Antibody variants against a RelE/StbE family toxin

The surface this antibody Fv covers is mostly loop, with one arginine from a nearby strand, and it mixes hydrophobic side chains, charges and exposed backbone. It belongs to an addiction module toxin of the RelE/StbE family, from Hyphomicrobiales.

Target: MRIVWTHHYLIELASIGDYIGQHNPRAAARIVNDIHSKTTRLLSANPFIGRIGEIKGTRELVISGTPYIVAYRVKDTQIEVLFVQHGAREWPDDA

Starting design: VH: EVQLVQSGAEVKKPGSSVKVSCKASGGTDKYYADSWVRQAPGQGLEWMGVIYNLNGVTNYAQKFQGRVTITADESTSTAYMELSSLRSEDTAVYYCARIDEERPGQIFDYWGQGTLVTVSS VL: NFMLTQPHSVSESPGKTVTISCTRSSGSIGRQFVQWYQQRPGSAPTTVIYEDNKRASGVPDRFSGSIDSSSNSASLTISGLKTEDEADYYCQSYDTSLKAWVFGGGTKLTVL

The two are predicted to dock like this:
């Protein structure tokens, strides 16, 4: 099943890297790569591995070893990766 | 098509425990969850808890936390629900119901026939 | 956490239309999918509507589901009512904060 990486996810992933990278560039690179590669591997193996998301029709993948959660949606022919956020953040009501 | 067959009716005394089994046959689903739902005589459906097959994670309704244990044996395709410290108000029909985790709707797609548990002194 | 409230009973004559409501007590009804189950006496429930408005396999097209954001409710509508539709009906949704499935209290449909 094909994975579609949304613009919003890619911008948020980059922002995580920039924030961490201000003080620790090697940690930033590790975290960004860890989020993206684990998301790719886990969703390729099992599209339904994530828990039921706060937003109707979405699922949430907790990225082990990080405080981050990836939100995604499974469609008939593809997986749409919607955004990535720190696990303590509240979901928008209309996202 | 999945079929869920539950263990037979039970009569229990207050303070004891009951363990109900739910054996699955047929079907090809890789990702599913098995829930337990009870129904007291003349009453509605009450969700008790769930176990996910992929990782064995459980979650219980707060009302039953500390009294219910849900387990699964993948080798026999059987889920179990054990309810301890039984009271007369635990008299109910207990259903197992399977959620197809390959669908977004979070639906109880398959139901067992129900197991009557009667708690009386 | 939230509750789903249904009327205790509804009745209507054969051939007519009935609507069973399902009102969510807190949070928007539209945040998660709503399912509807039919239960005949002595039997396990069966799915009639899933994902708000989709009919399960084998369910006649006279069964329909809908969501009304203004009343914060879901509805099951049965048109062309038949005596075989006499059953208990339950709505169901999911509570993401509790990671729990929530059933409505149930509605007894009588066909007179």
């Amino acid at each position: 099943m094909r994975i579609v990486w949304t613009h919003h996810y890619l911008i948020e992933l980059a922002s995580i890297g920039d924030y961490i990278g201000q003080h620790n560039p090697r940690a930033a690179a590790r975290i960004v790569n860890d989020i993206h590669s684990k998301t790719t591997r886990l969703l390729s193996a099992n599209p339904f591995i994530g828990r039921i998301g706060e937003i109707k029709g979405t699922r949430e993948l907790v990225i082990s070893g990080t405080p981050y959660i990836v939100a995604y949606r499974v469609k008939d022919t593809q997986i749409e990766v919607l955004f990535v956020q720190h696990g303590a953040r509240e979901w928008p009501d209309d996202a | 098509e999945v079929q869920l067959v539950q263990s037979g009716a039970e009569v229990k005394k207050p303070g004891s425990s009951v363990k109900v089994s739910c054996k699955a046959s047929g079907g090809t689903d890789k990702y599913y969850a098995d829930s337990w739902v009870r129904q007291a005589p003349g009453q509605g459906l009450e969700w008790m808890g769930v176990i996910y097959n992929l990782n064995g994670v459980t979650n219980y309704a707060q009302k039953f936390q500390g009294r219910v244990t849900i387990t699964a044996d993948e080798s026999t395709s059987t889920a179990y629900m054990e309810l301890s410290s039984l009271r007369s108000e635990d008299t109910a029909v207990y259903y197992c119901a399977r959620i197809d985790e390959e669908r977004p709707g979070q639906i109880f797609d398959y139901w067992g026939q129900g197991t009557l548990v009667t708690v009386s002194s | 956490n939230f509750m789903l409230t249904q009327p205790h009973s509804v009745s209507e004559s054969p051939g007519k239309t009935v609507t069973i409501s399902c009102t969510r007590s807190s949070g928007s009804i539209g945040r998660q999918f709503v399912q509807w189950y039919q239960q005949r006496p002595g039997s396990a429930p069966t799915t009639v509507i899933y994902e708000d408005n989709k009919r399960a396999s084998g369910v006649p097209d006279r069964f329909s589901g809908s969501i009304d954001s203004s009343s914060n409710s879901a509805s099951l509508t049965i048109s062309g009512l038949k005596t075989e539709d006499e059953a208990d009906y339950y709505c169901q949704s999911y509570d993401t904060s509790l990671k729990a499935w929530v059933f409505g209290g149930g509605t007894k449909l009588t066909v007179l």

Every structure and binding verdict here comes from computation, not experiment. H: and L: mark the antibody's heavy and light chains, each numbered sequentially, and residues without a prefix are the target's. Each step makes replacements in the template, the best design so far.

1. What does H:E101Q do in CDR-H3, where H:Glu101 forms a salt bridge with Arg59? Prediction: It is expected to help, and it enters the template. The glutamine only grazes Phe48. Elsewhere, H:Leu54 settles against Ile49, while L:Arg31 loses its backbone hydrogen bond to Lys56. The new packing may compensate for the lost bonds, but the contacts do not clearly explain the gain.

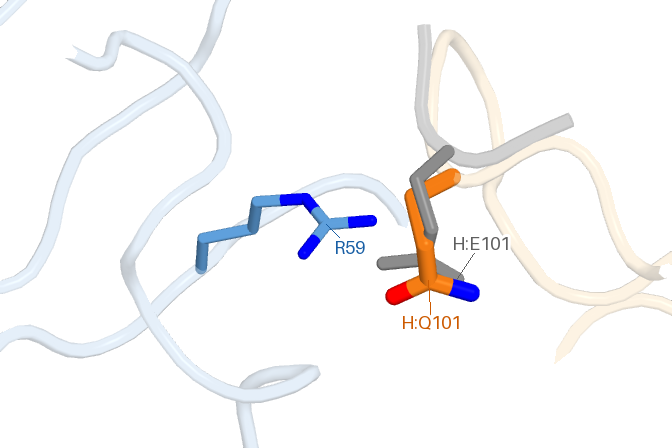
H:E101Q beside Arg59, with the old side chain in gray, the new one in orange and the target in blue. Dashes in these pictures mark polar contacts in a single prediction; the description keeps to bonds found in a majority of the models.

2. In CDR-L1, L:Phe33 rests against Lys56 and Gly57. How does L:F33N fare? Prediction: Little change is expected, and the template stays. Asparagine hardly reaches Lys56, but the H:Pro104 backbone gains a hydrogen bond to Arg59 and L:Lys99 forms a salt bridge with Glu60. These may offset the lost packing.

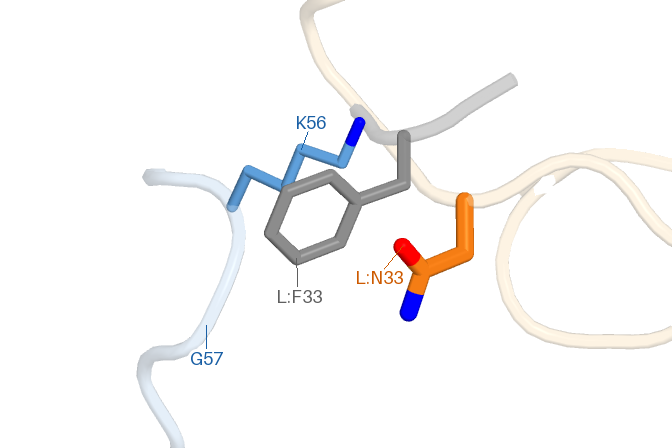
L:F33N with Lys56 and Gly57.

3. What about L:F33Y, which adds a hydroxyl to that same ring over Lys56 and Gly57? Prediction: This is also expected to be neutral, so phenylalanine remains. Tyrosine lies against Lys56 in a shifted pose, where H:Leu54 meets Asn46 and L:Arg31 bonds to the Lys56 backbone and pairs with Asp93. The position appears to tolerate quite different side chains.

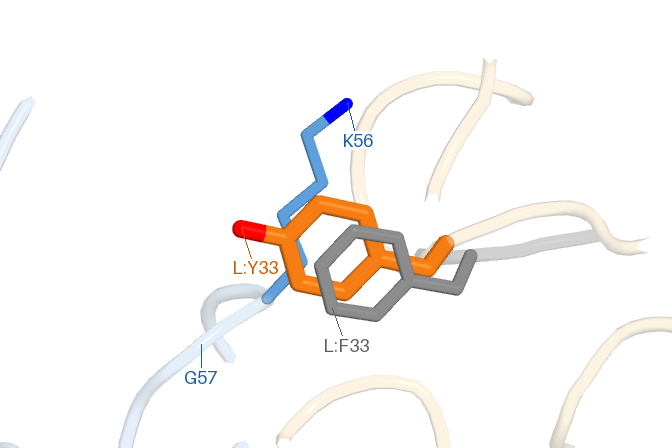
L:F33Y with Lys56 and Gly57.

4. H:Val57 in CDR-H2 has no lasting contact with the target. Does H:V57N matter? Prediction: Modelled binding is about the same, and the template is kept. The pose shifts and L:Arg31 regains its backbone bond to Lys56, but asparagine finds no steady partner either, which probably explains the indifference.

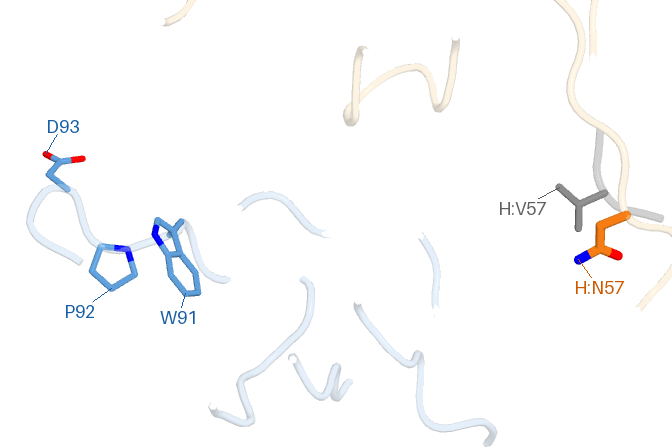
H:V57N with Trp91, Pro92 and Asp93.

5. H:Glu102 in CDR-H3 brushes Phe48, and L:Tyr94 in CDR-L3 leans on Ile52. What follows from H:E102F + L:Y94I? Prediction: The pair is expected to hurt badly and is dropped. No reliable pose emerges. A bulky ring at H:102 or the loss of one at L:94 could spoil the fit, but their effects cannot be separated.

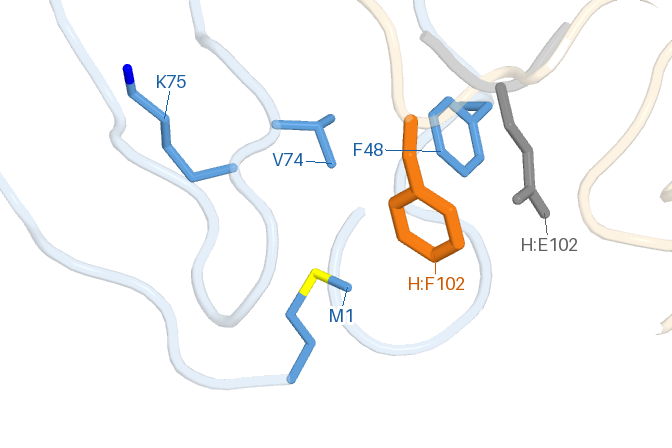
H:E102F with Met1, Phe48, Val74 and Lys75.

6. L:Gln32 in CDR-L1 hydrogen-bonds to the backbone of Gly53. What is the effect of L:Q32G? Prediction: This replacement alone is expected to hurt severely, so glutamine stays. The complex cannot be modelled with confidence. Glycine has no side chain to reach the target's backbone and may also loosen the antibody loop, suggesting that the glutamine acts as an anchor.

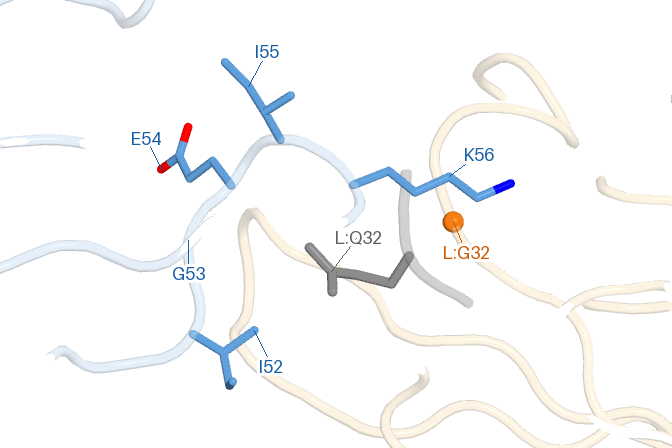
L:Q32G beside the target stretch from Ile52 to Lys56.

7. In CDR-H3, H:Gly105 just reaches Arg59 and H:Gln106 sits against Ile52. How does H:G105P + H:Q106Y compare? Prediction: It is expected to hurt and is not adopted. Proline contacts Ile52 and Arg59, while tyrosine retains the Ile52 contact and hydrogen-bonds to the Gly57 backbone. The L:Gly30 backbone bonds to Lys56, and L:Phe33 leaves Gly57. The added contacts do not explain the decline, though proline might strain the loop.

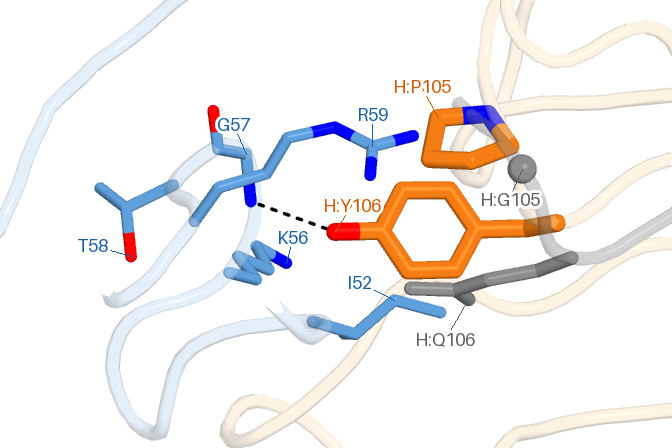
H:G105P + H:Q106Y with Ile52, Lys56, Gly57, Thr58 and Arg59.

8. What happens when H:E102I + L:Q32W replaces the glutamate that skims Phe48 and the glutamine bonded to Gly53? Prediction: Together they are expected to hurt greatly, leaving the template unchanged. There is no dependable pose to inspect. Losing the glutamine is a plausible cause, as in step 6, although isoleucine may contribute.

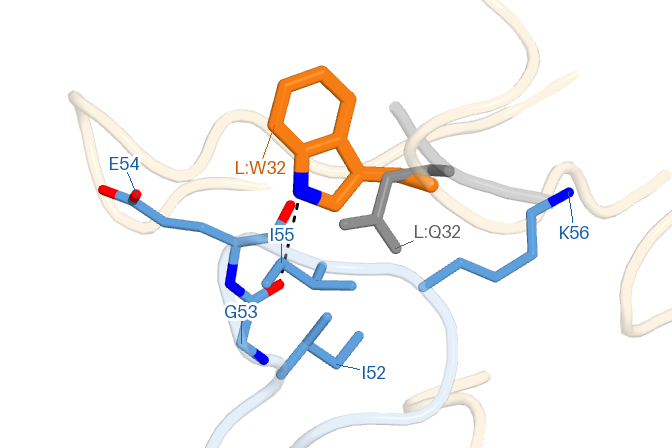
L:Q32W beside the target stretch from Ile52 to Lys56.

9. L:Lys99 in CDR-L3 lies against Arg51, bringing their positive charges close. What does L:K99Q do? Prediction: The replacement is expected to help and is carried forward. Glutamine touches Arg51 only lightly, the pose shifts, and H:Gln101 gains a hydrogen bond to Arg59. A neutral amide probably relieves repulsion while remaining polar enough for this surface.

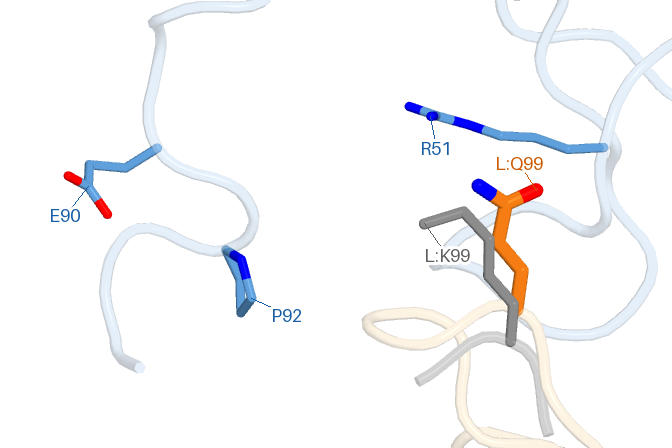
L:K99Q with Arg51, Glu90 and Pro92.

10. H:Gln101 now hydrogen-bonds to Arg59 through backbone and side chain, and L:Phe33 rests on Lys56. Where does H:Q101Y + L:F33T lead? Prediction: Expected to hurt sharply, the pair is set aside. The antibody has no convincing placement. Since L:33 tolerates other replacements, suspicion falls on trading the amide at H:101 for a large ring, but threonine is not tested alone.

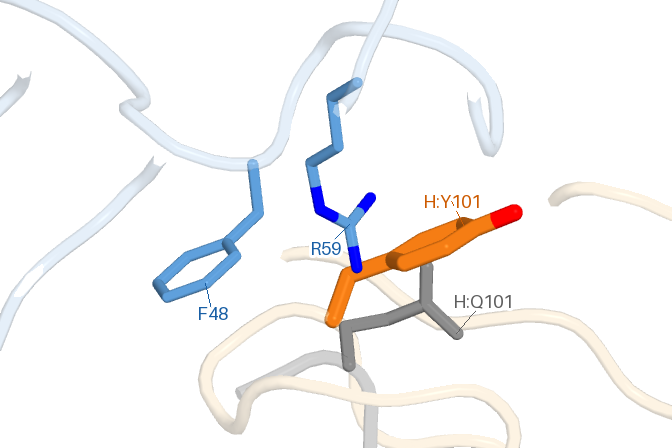
H:Q101Y with Phe48 and Arg59.

11. H:Tyr31 in CDR-H1 covers Asn46 and Phe48, while L:Tyr94 contacts Ile52. What comes of H:Y31G + L:Y94W? Prediction: This combination is expected to hurt a great deal, and the template holds. The pose is too uncertain to read. Glycine may leave a gap, tryptophan may crowd Ile52, or both.

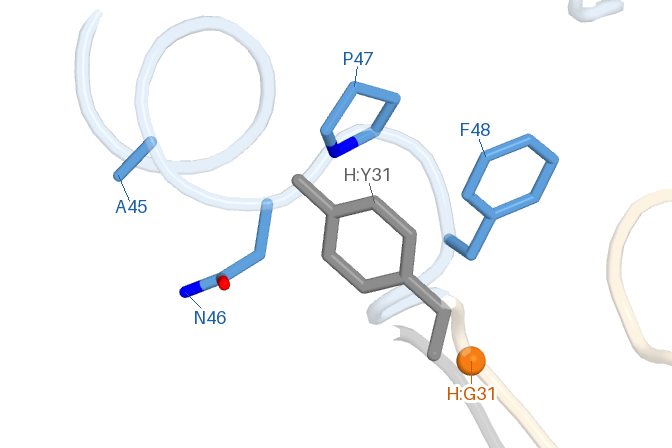
H:Y31G with Ala45, Asn46, Pro47 and Phe48.

12. L:Gly30 in CDR-L1 makes glancing contact with Lys56. Does L:G30D change things? Prediction: No real difference is expected, so glycine is retained. Aspartate also only skirts Lys56. No salt bridge forms, presumably because the opposite charges are poorly placed to pair.

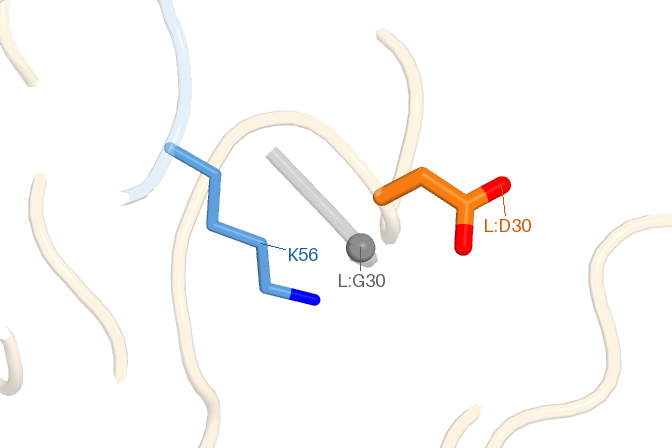
L:G30D with Lys56.

13. In the current template, H:Glu102 presses against Phe48. How does H:E102M perform? Prediction: Methionine is expected to hurt, and glutamate stays. The new side chain still meets Phe48, so the contacts offer no explanation. Glutamate's charge may suit the generally basic surroundings better than a hydrophobic group does.

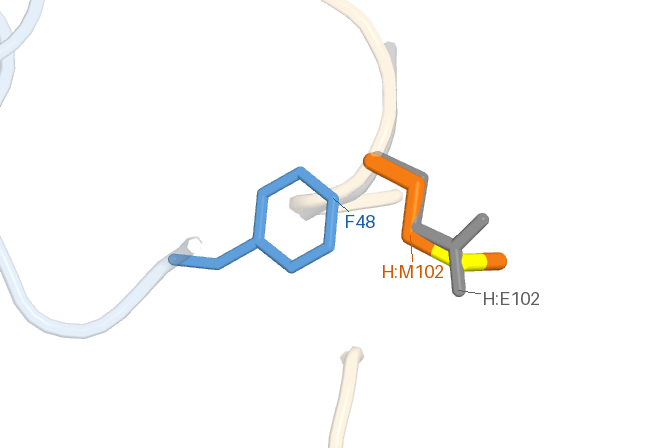
H:E102M with Phe48.

14. What if H:Y31N + L:Y94F replaces the tyrosine over Asn46 and Phe48 and the one against Ile52? Prediction: The pair is expected to help, and both join the template. H:Asn31 hydrogen-bonds to Asn46 while still contacting Phe48, and L:Phe94 stays on Ile52. L:Gln99 now nestles against Arg51 and bonds to the Ile52 backbone. An amide plausibly suits Asn46, and a plain ring the nonpolar Ile52, but neither replacement can be credited alone.

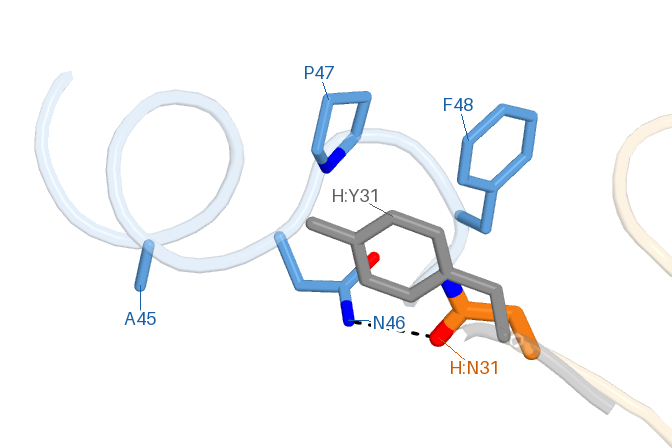
H:Y31N with Ala45, Asn46, Pro47 and Phe48.

15. L:Arg31 in CDR-L1 lightly touches Glu54, Ile55 and Lys56, and L:Gln99 engages Arg51 and the Ile52 backbone. What does L:R31Y + L:Q99W bring? Prediction: It is expected to hurt heavily and is not kept. No trustworthy pose results. Tryptophan may be too large to reproduce the glutamine's fit, though the tyrosine could share the blame.

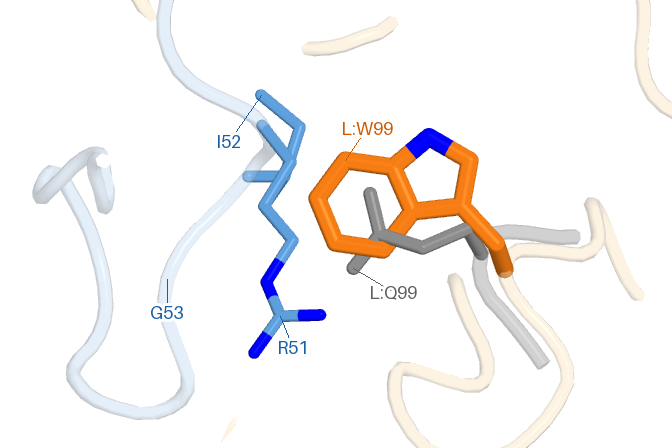
L:Q99W overlaid on the template's pose, with Arg51, Ile52 and Gly53.

The best design overall comes from step 14 and carries H:Y31N + H:E101Q + L:Y94F + L:K99Q. Its predicted binding is far better than the starting design's, and its interface is modelled with confidence.

Final design: VH: EVQLVQSGAEVKKPGSSVKVSCKASGGTDKNYADSWVRQAPGQGLEWMGVIYNLNGVTNYAQKFQGRVTITADESTSTAYMELSSLRSEDTAVYYCARIDQERPGQIFDYWGQGTLVTVSS VL: NFMLTQPHSVSESPGKTVTISCTRSSGSIGRQFVQWYQQRPGSAPTTVIYEDNKRASGVPDRFSGSIDSSSNSASLTISGLKTEDEADYYCQSFDTSLQAWVFGGGTKLTVL

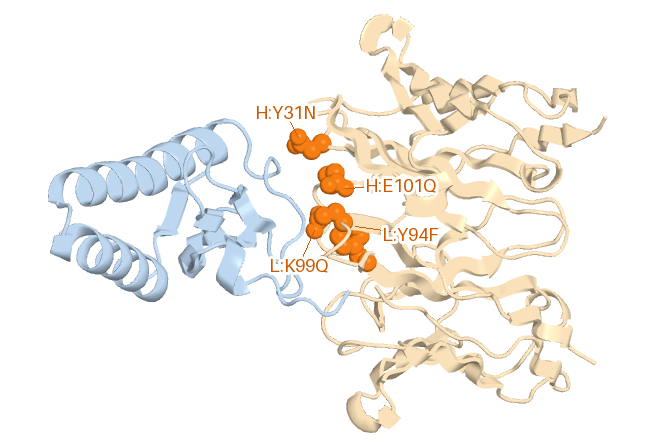
The whole final complex, with the target pale blue, the binder pale orange and the side chains that differ from the start as orange spheres.

On this target, the predictions favor neutral amides that can reach polar partners: L:Gln32 at the backbone of Gly53 and Glu54, L:Gln99 at the Ile52 backbone, H:Gln101 at Arg59 and H:Asn31 at Asn46. The last is supported only together with L:Phe94, whose ring joins H:Gln106 around Ile52. Beside Phe48, glutamate is preferred to methionine at H:102. H:Leu54 on Asn46 and Ile49, L:Thr96 on Glu54 and the salt bridge from L:Asp52 to Lys56 also feature in the modelled interface, although none is varied.

There appears to be some freedom at L:30, H:57 and L:33, where phenylalanine rests on Lys56. The predictions argue against removing L:Gln32 or placing a positive charge beside Arg51. They also suggest caution with large aromatics at H:101, H:102, H:106, L:31, L:32 and L:99, and with tryptophan at L:94, though that evidence comes entirely from paired replacements.